Fitting a minibinder to an S-adenosyl methyltransferase

A surface that mixes oily side chains with charged ones poses a chemical problem: a binder must cover the nonpolar patches without cutting charges off from water or a partner. Here that surface is a stretch of helices and loops on an S-adenosyl methyltransferase from Streptosporangiaceae, and the binder is a helical protein of 82 residues. All structures and binding effects are computed, not measured, reflecting how a structure prediction model judges the interface.

Target sequence: MNPASIGGGFNASIPNAARMYDYFLGGKDNLPVDREAGERVLKFVPEIPIGIRENRAFLARAIRFLTDQGVRQFLDIGAGLPTQDNVHQVAARYAPGSRTVYVDNDPQVLVHARALLQQSPEVLVAQGDVRRPDEIMSNEAIRAHLDFDQPIAVLLLAILHFVPDSDDPAGIVARIRAALPRGSHVAISHVAVDDRPQVAPEVERVYDNASAQFVSRMSEEIAPLFDGLELAEPGMVNLHQWRPDTRVTEPALGRARNYFLCGVGKIV

Starting binder: MTAEEEENERVDRIIDGLLEVFGEQEPELADAYREIIAEAKAQARREGLTAEEKARALVAKLEKYPAFREAALVVLGVRPRR

Each candidate adds mutations to the working design, the best binder so far, and is compared with it. Mutations carry forward only where stated.

Problem. Are E20G and V74F likely to make the binder stickier?

Solution. No, it is predicted to be far less sticky, with no reliable bound position. Binder Val74 sits among target Phe10, Ala12, Leu31 and Gln108, where a ring may not fit. Glycine at position 20 could also loosen helix 1.

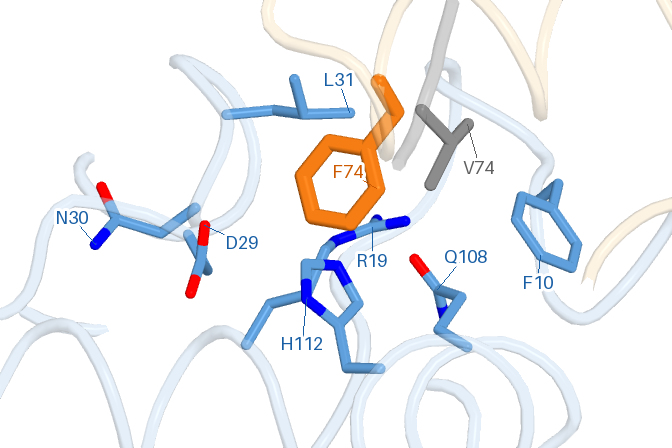
V74F with target Phe10, Leu31 and Gln108; old side chains are gray, new ones orange and target residues blue. These views use one predicted model apiece and draw its polar contacts as dashes; the text counts only contacts that most of the models share.

Problem. Would I14V and V75L be worth keeping?

Solution. No, predicted binding declines sharply, and the binder's placement becomes uncertain. Binder Ile14 rests on target His112, while Val75 meets target Phe10, Gln108, Val111 and His112. Both replacements stay nonpolar, suggesting that shape matters.

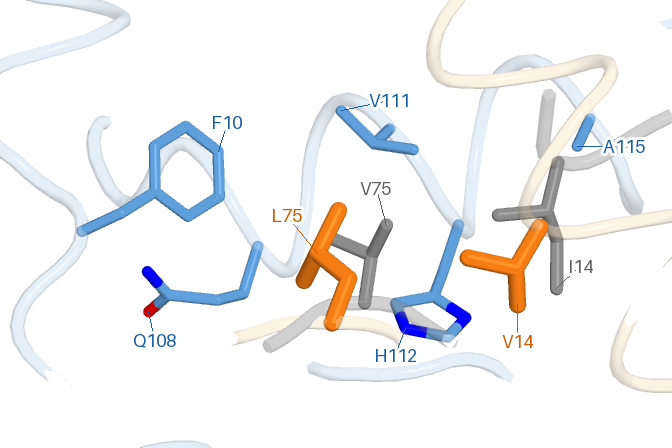
V75L and I14V with target Phe10, Val111 and His112.

Problem. How would you characterise binding with E70Y and A71L?

Solution. Severely impaired in the model, leaving no dependable arrangement. Both original residues touch target Phe10, and binder Glu70 hydrogen-bonds to the backbone of target Ala12. Larger side chains may crowd this patch.

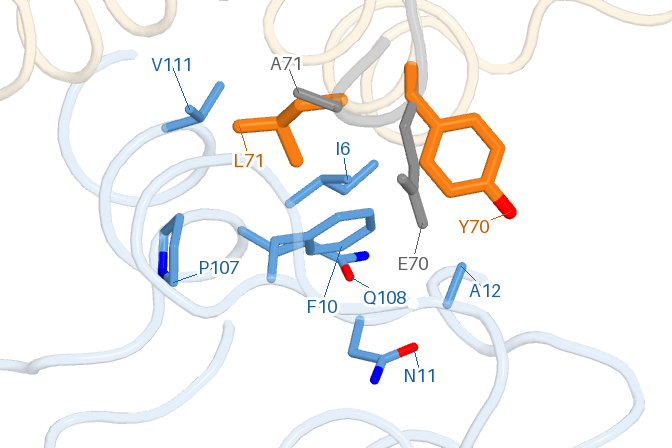
E70Y and A71L with target Phe10, Asn11 and Ala12.

Problem. Are L18F, E70R and A71R together favourable or unfavourable?

Solution. Strongly unfavourable, by prediction, with the new contacts uncertain. Binder Leu18 lies against target Val111, where phenylalanine may be too bulky, and two long, positive arginines may fit poorly beside target Phe10.

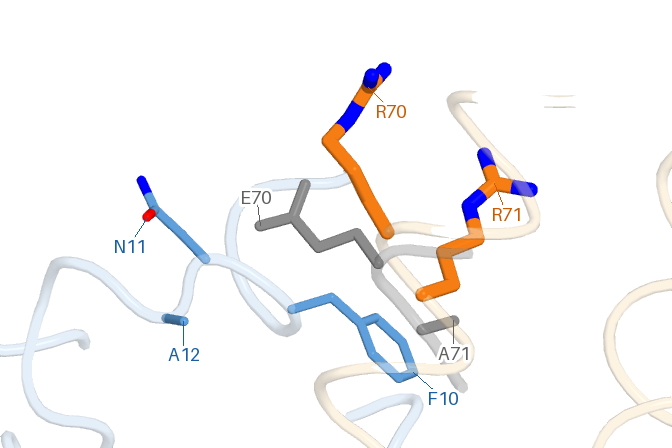
E70R and A71R with target Phe10, Asn11 and Ala12.

Problem. Should E7Q, I14A and L18V make the binder stickier?

Solution. No, much weaker binding is expected, and no clear complex emerges. Glutamine cannot preserve binder Glu7's salt bridge to target Lys28, and the shorter side chains probably withdraw from target His112 and Val111.

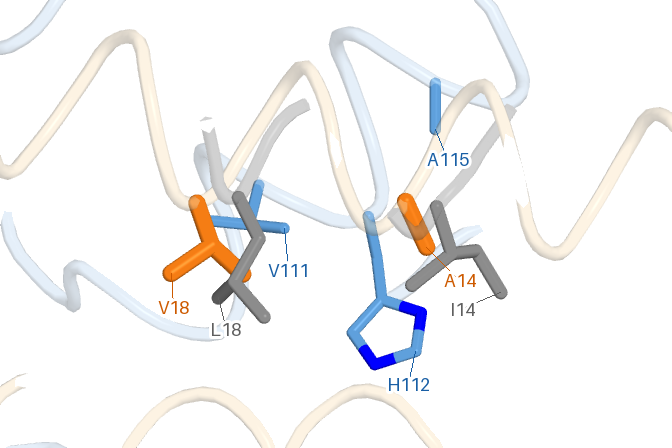
I14A and L18V with target Val111, His112 and Ala115.

Problem. Are E7V, I14M and L18Q worth adopting?

Solution. No, computed binding falls steeply, without a trustworthy placement. The charge paired with target Lys28 again disappears, flexible methionine replaces the isoleucine against target His112, and polar glutamine may be a poor partner for target Val111.

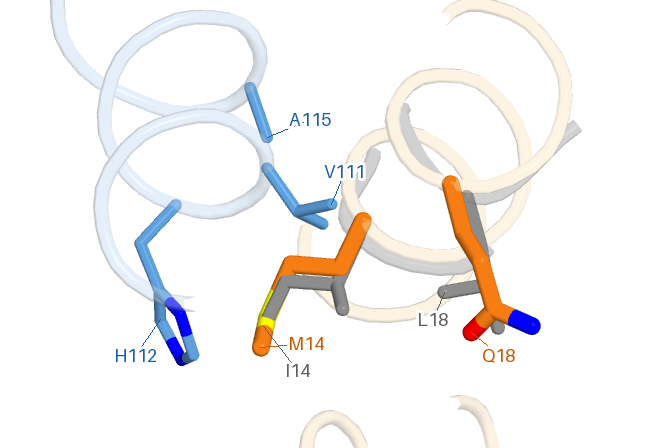
I14M and L18Q with target Val111, His112 and Ala115.

Problem. What is the binding outcome of I14V, Q25M and V75L?

Solution. Greatly impaired predicted binding, with the geometry unresolved. Binder Gln25 originally touches target Ile6. Because I14V and V75L fare similarly without Q25M, methionine is not needed to explain the loss.

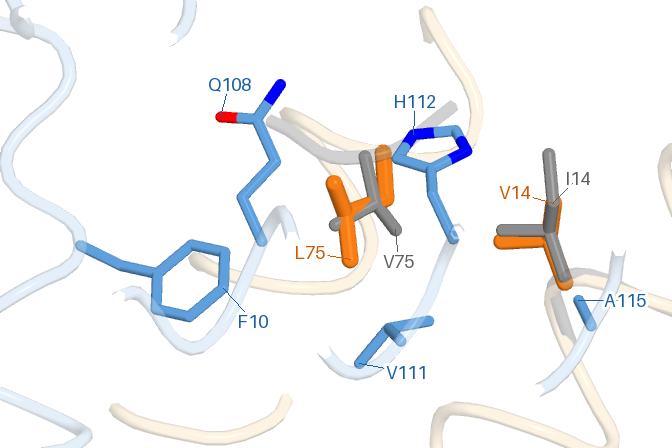
V75L and I14V with target Phe10, Gln108 and His112.

Problem. Do R13Y, I14V and E70Y favour or disfavour binding?

Solution. They are predicted to disfavour it heavily, and the new contacts cannot be assigned. Binder Arg13 and Glu70 hydrogen-bond to the target backbone at Ala115 and Ala12, respectively. Rigid tyrosine rings may be unable to reproduce those bonds.

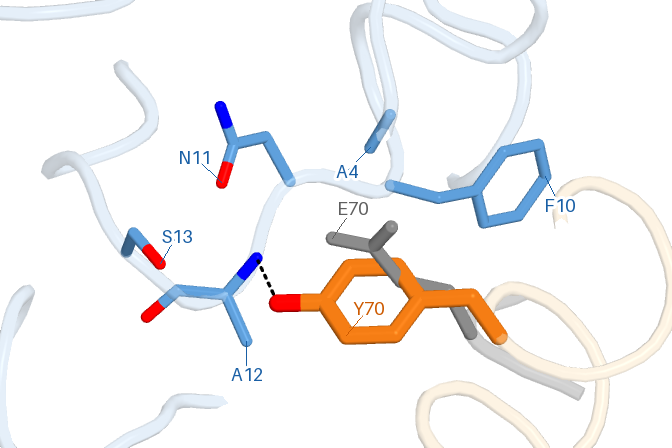
E70Y with target Phe10, Asn11 and Ala12.

Problem. Are R13N and L18H likely to tighten the binder's grip?

Solution. No, the modelled grip is far weaker and its location doubtful. Asparagine may be too short to reach target Ala115, while histidine puts a polar ring where leucine covers target Val111.

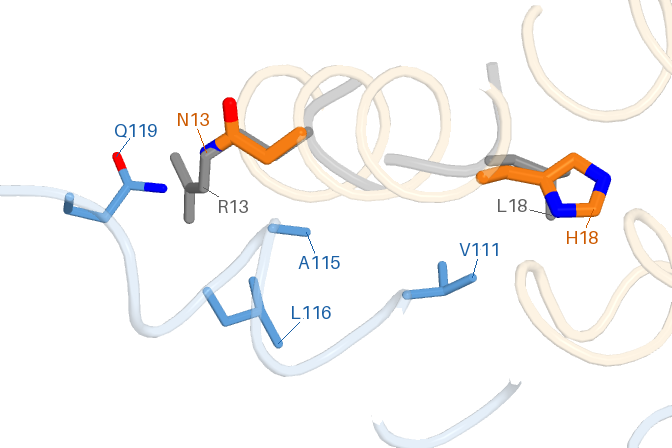
R13N and L18H with target Val111 and Ala115.

Problem. Would E20K and E70D be worth keeping?

Solution. Not especially; predicted binding barely changes. Binder position 20 loses only a glancing contact with target Arg114. The shorter Asp70 gives up the hydrogen bond to target Ala12 and just grazes Phe10, so that bond appears dispensable here. Binder Val74 gains target Asn11, while Arg13 stops packing against target Ala115.

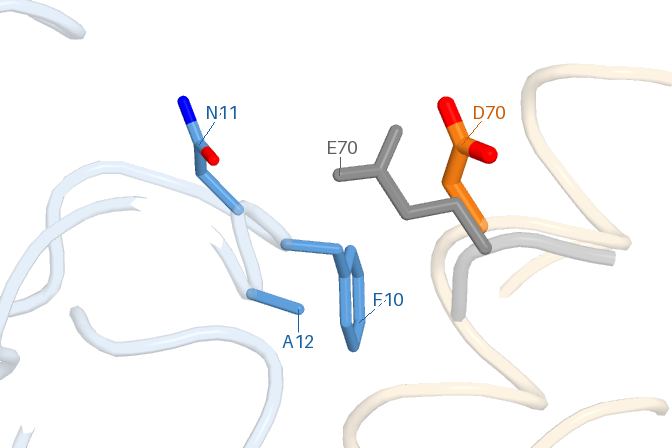
E70D with target Phe10, Asn11 and Ala12.

Problem. How does binding respond to E20D, Q25R and I37V?

Solution. It is essentially unchanged in the model. Binder Asp20 still skims target Arg114, and Arg25 trades target Ile6 for faint contact with Phe10 and Pro107. Binder position 37 has no consistent partner, while Val21 picks up target Leu110, perhaps compensating.

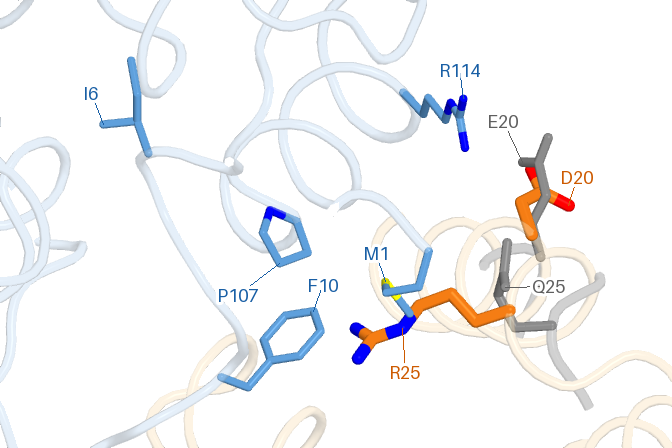
Q25R and E20D with target Ile6, Phe10, Pro107 and Arg114.

Problem. Are G17A and A71G favourable or unfavourable?

Solution. Favourable for predicted binding, and both join the working design. Binder Gly17 hardly reaches target Val111, whereas alanine's methyl group nestles against Val111, Arg114 and Ala115. Alanine also suits a helix better. Binder Ile14 gains target Ala115, while Gly71 largely releases target Phe10. The contacts point toward position 17, but neither mutation is tested alone.

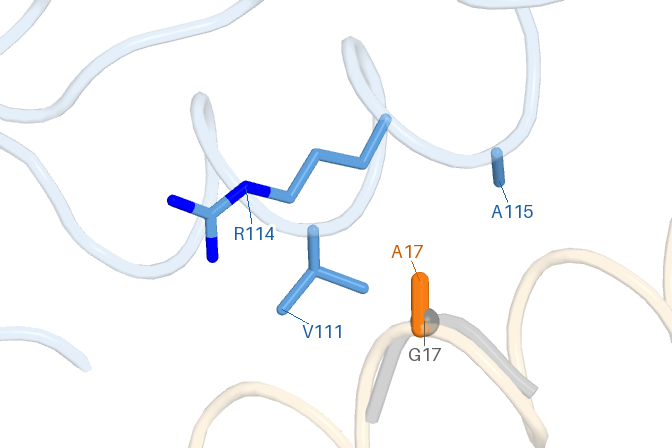
G17A with target Val111, Arg114 and Ala115.

Problem. Are A17V, E20P and E70D likely to make the binder stickier?

Solution. No, it is expected to be less sticky. Binder Val17 gains no new partners, Pro20 leaves target Arg114, and Asp70 retains only a trace of contact with target Phe10. The binder shifts: its Val21 loses target Val111, its Gln25 loses target Ile6, and its Glu24 loses a salt bridge to target Arg114. Helix distortion by proline or crowding by valine could be responsible.

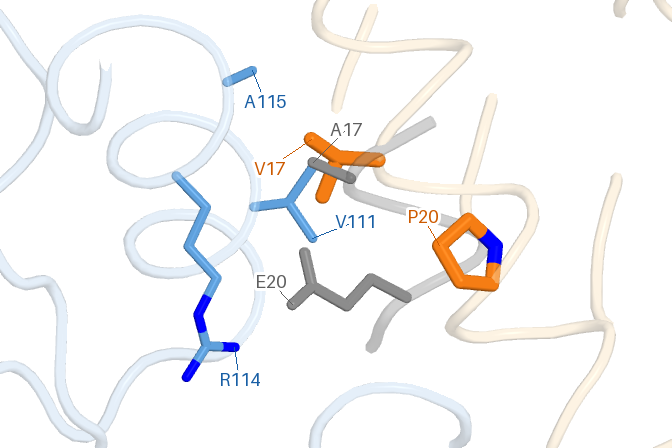
A17V and E20P with target Val111, Arg114 and Ala115.

Problem. Would R13Y, L18V and Q25Y be worth retaining?

Solution. No, predicted binding declines greatly. Binder Tyr13 still touches target Ala115 but lacks arginine's backbone hydrogen bond. Val18 keeps target Val111, Tyr25 adds target Met1 to Ile6, and binder Val74 exchanges target Gln108 for Leu31. The missing bond may contribute, but the contacts do not fully explain so large a drop.

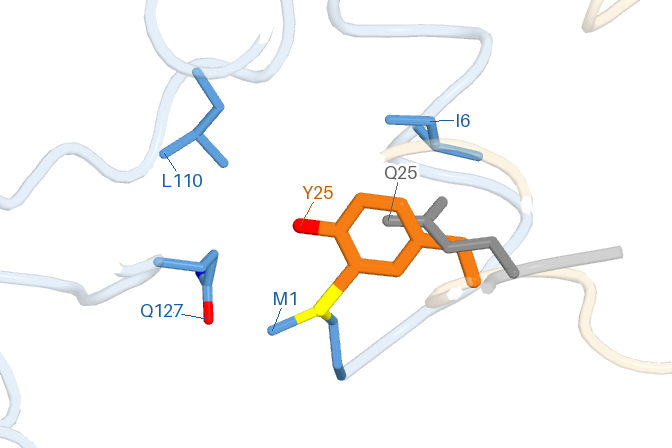
Q25Y with target Met1 and Ile6.

Problem. How would you characterise binding with F22Y and Q25D?

Solution. Impaired, according to the prediction. Binder Tyr22 keeps target Phe10 but loses Ile6, and Asp25 merely brushes target Ser5 and Ile6. An added hydroxyl and a short, charged side chain plausibly suit that oily isoleucine poorly.

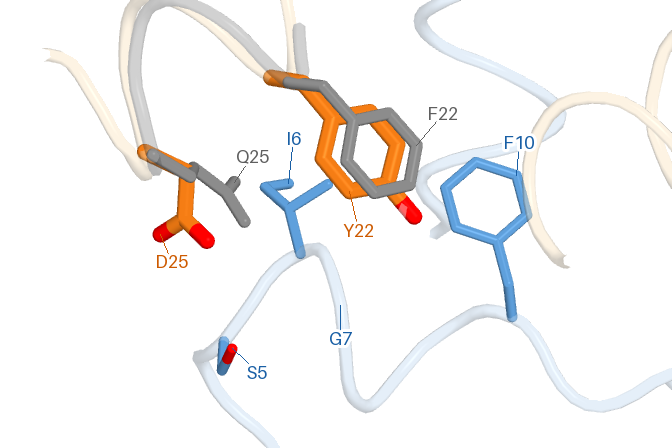
F22Y and Q25D with target Ser5, Ile6 and Phe10.

Problem. Do I14T and V21E favour or disfavour binding?

Solution. They disfavour modelled binding. Binder Thr14 loosens its contact with target Ala115. Glu21 leaves target Ile6, keeps Val111, adds Phe10 and Pro107, and forms a salt bridge with Arg114, but binder Glu24 loses its own bridge to that arginine. The exchange may not repay the cost of placing a charge among nonpolar groups.

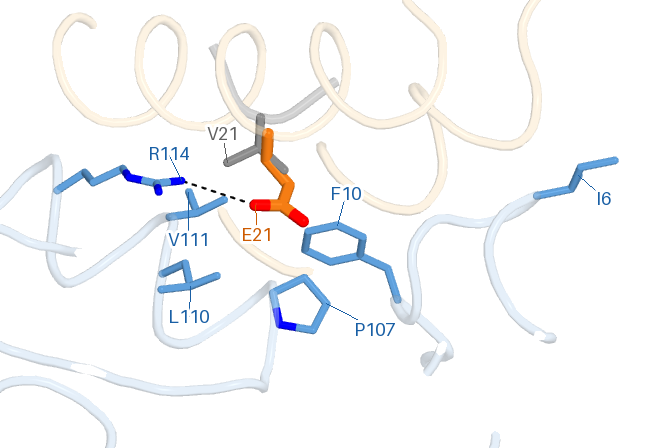
V21E with target Phe10, Pro107, Val111 and Arg114.

Problem. Are I14L, L29N and F68E likely to make the binder stickier?

Solution. Yes, it is predicted to be stickier, and all three enter the working design. Binder Leu14 reaches target His112 as well as Ala115, perhaps because it branches farther from the backbone than isoleucine. Binder Glu20 gains packing and a salt bridge with target Arg114, although Arg10 loses its bridge to target Asp29 and Val75 loses target Gln108. Positions 29 and 68 make no lasting target contact before or after, but could contribute indirectly.

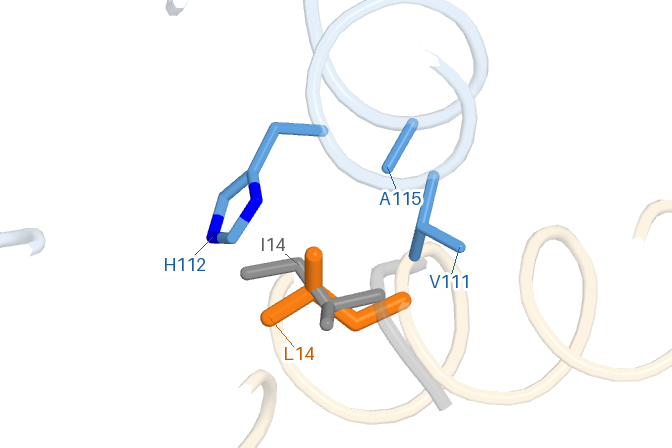
I14L with target Val111, His112 and Ala115.

The best design overall carries I14L, G17A, L29N, F68E and A71G. It is predicted to bind far better than the start, with a confidently modelled interface.

Final sequence: MTAEEEENERVDRLIDALLEVFGEQEPENADAYREIIAEAKAQARREGLTAEEKARALVAKLEKYPAEREGALVVLGVRPRR

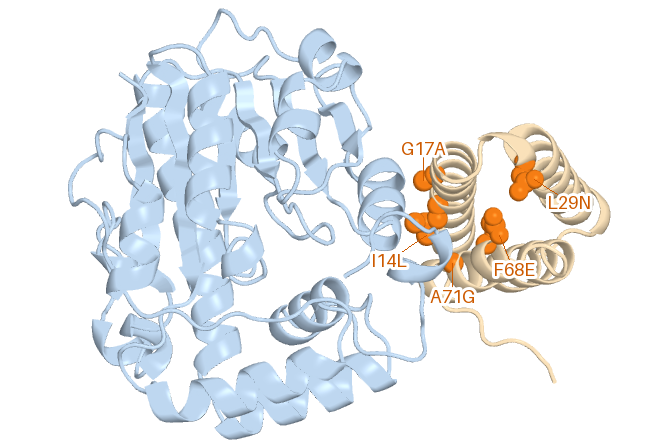
The final complex, with the target pale blue, the binder pale orange and side chains that differ from the start as orange spheres.

The predictions favour a closely fitted nonpolar centre. On binder helix 1, that means leucine at 14 against target His112 and Ala115, a small alanine at 17 against target Val111 and Ala115, and Leu18, Val21 and Phe22 covering the patch formed by target Phe10, Leu110 and Val111. On helix 4, compact Val74 meets target Ala12, Leu31 and Gln108, while Val75 meets target Phe10 and Val111.

Around this centre, they favour long polar side chains: binder Arg13 and Glu70 hydrogen-bonding to the target backbone, and Glu20 and Glu24 pairing with target Arg114. Positions 20, 25 and 70 tolerate some polar substitutions in the starting design. The predictions discourage extra bulk at 71, 74 and 75, smaller or polar residues at 14 and 18, charge at 21, and proline within helix 1. Since every candidate combines mutations, each of these preferences remains an inference.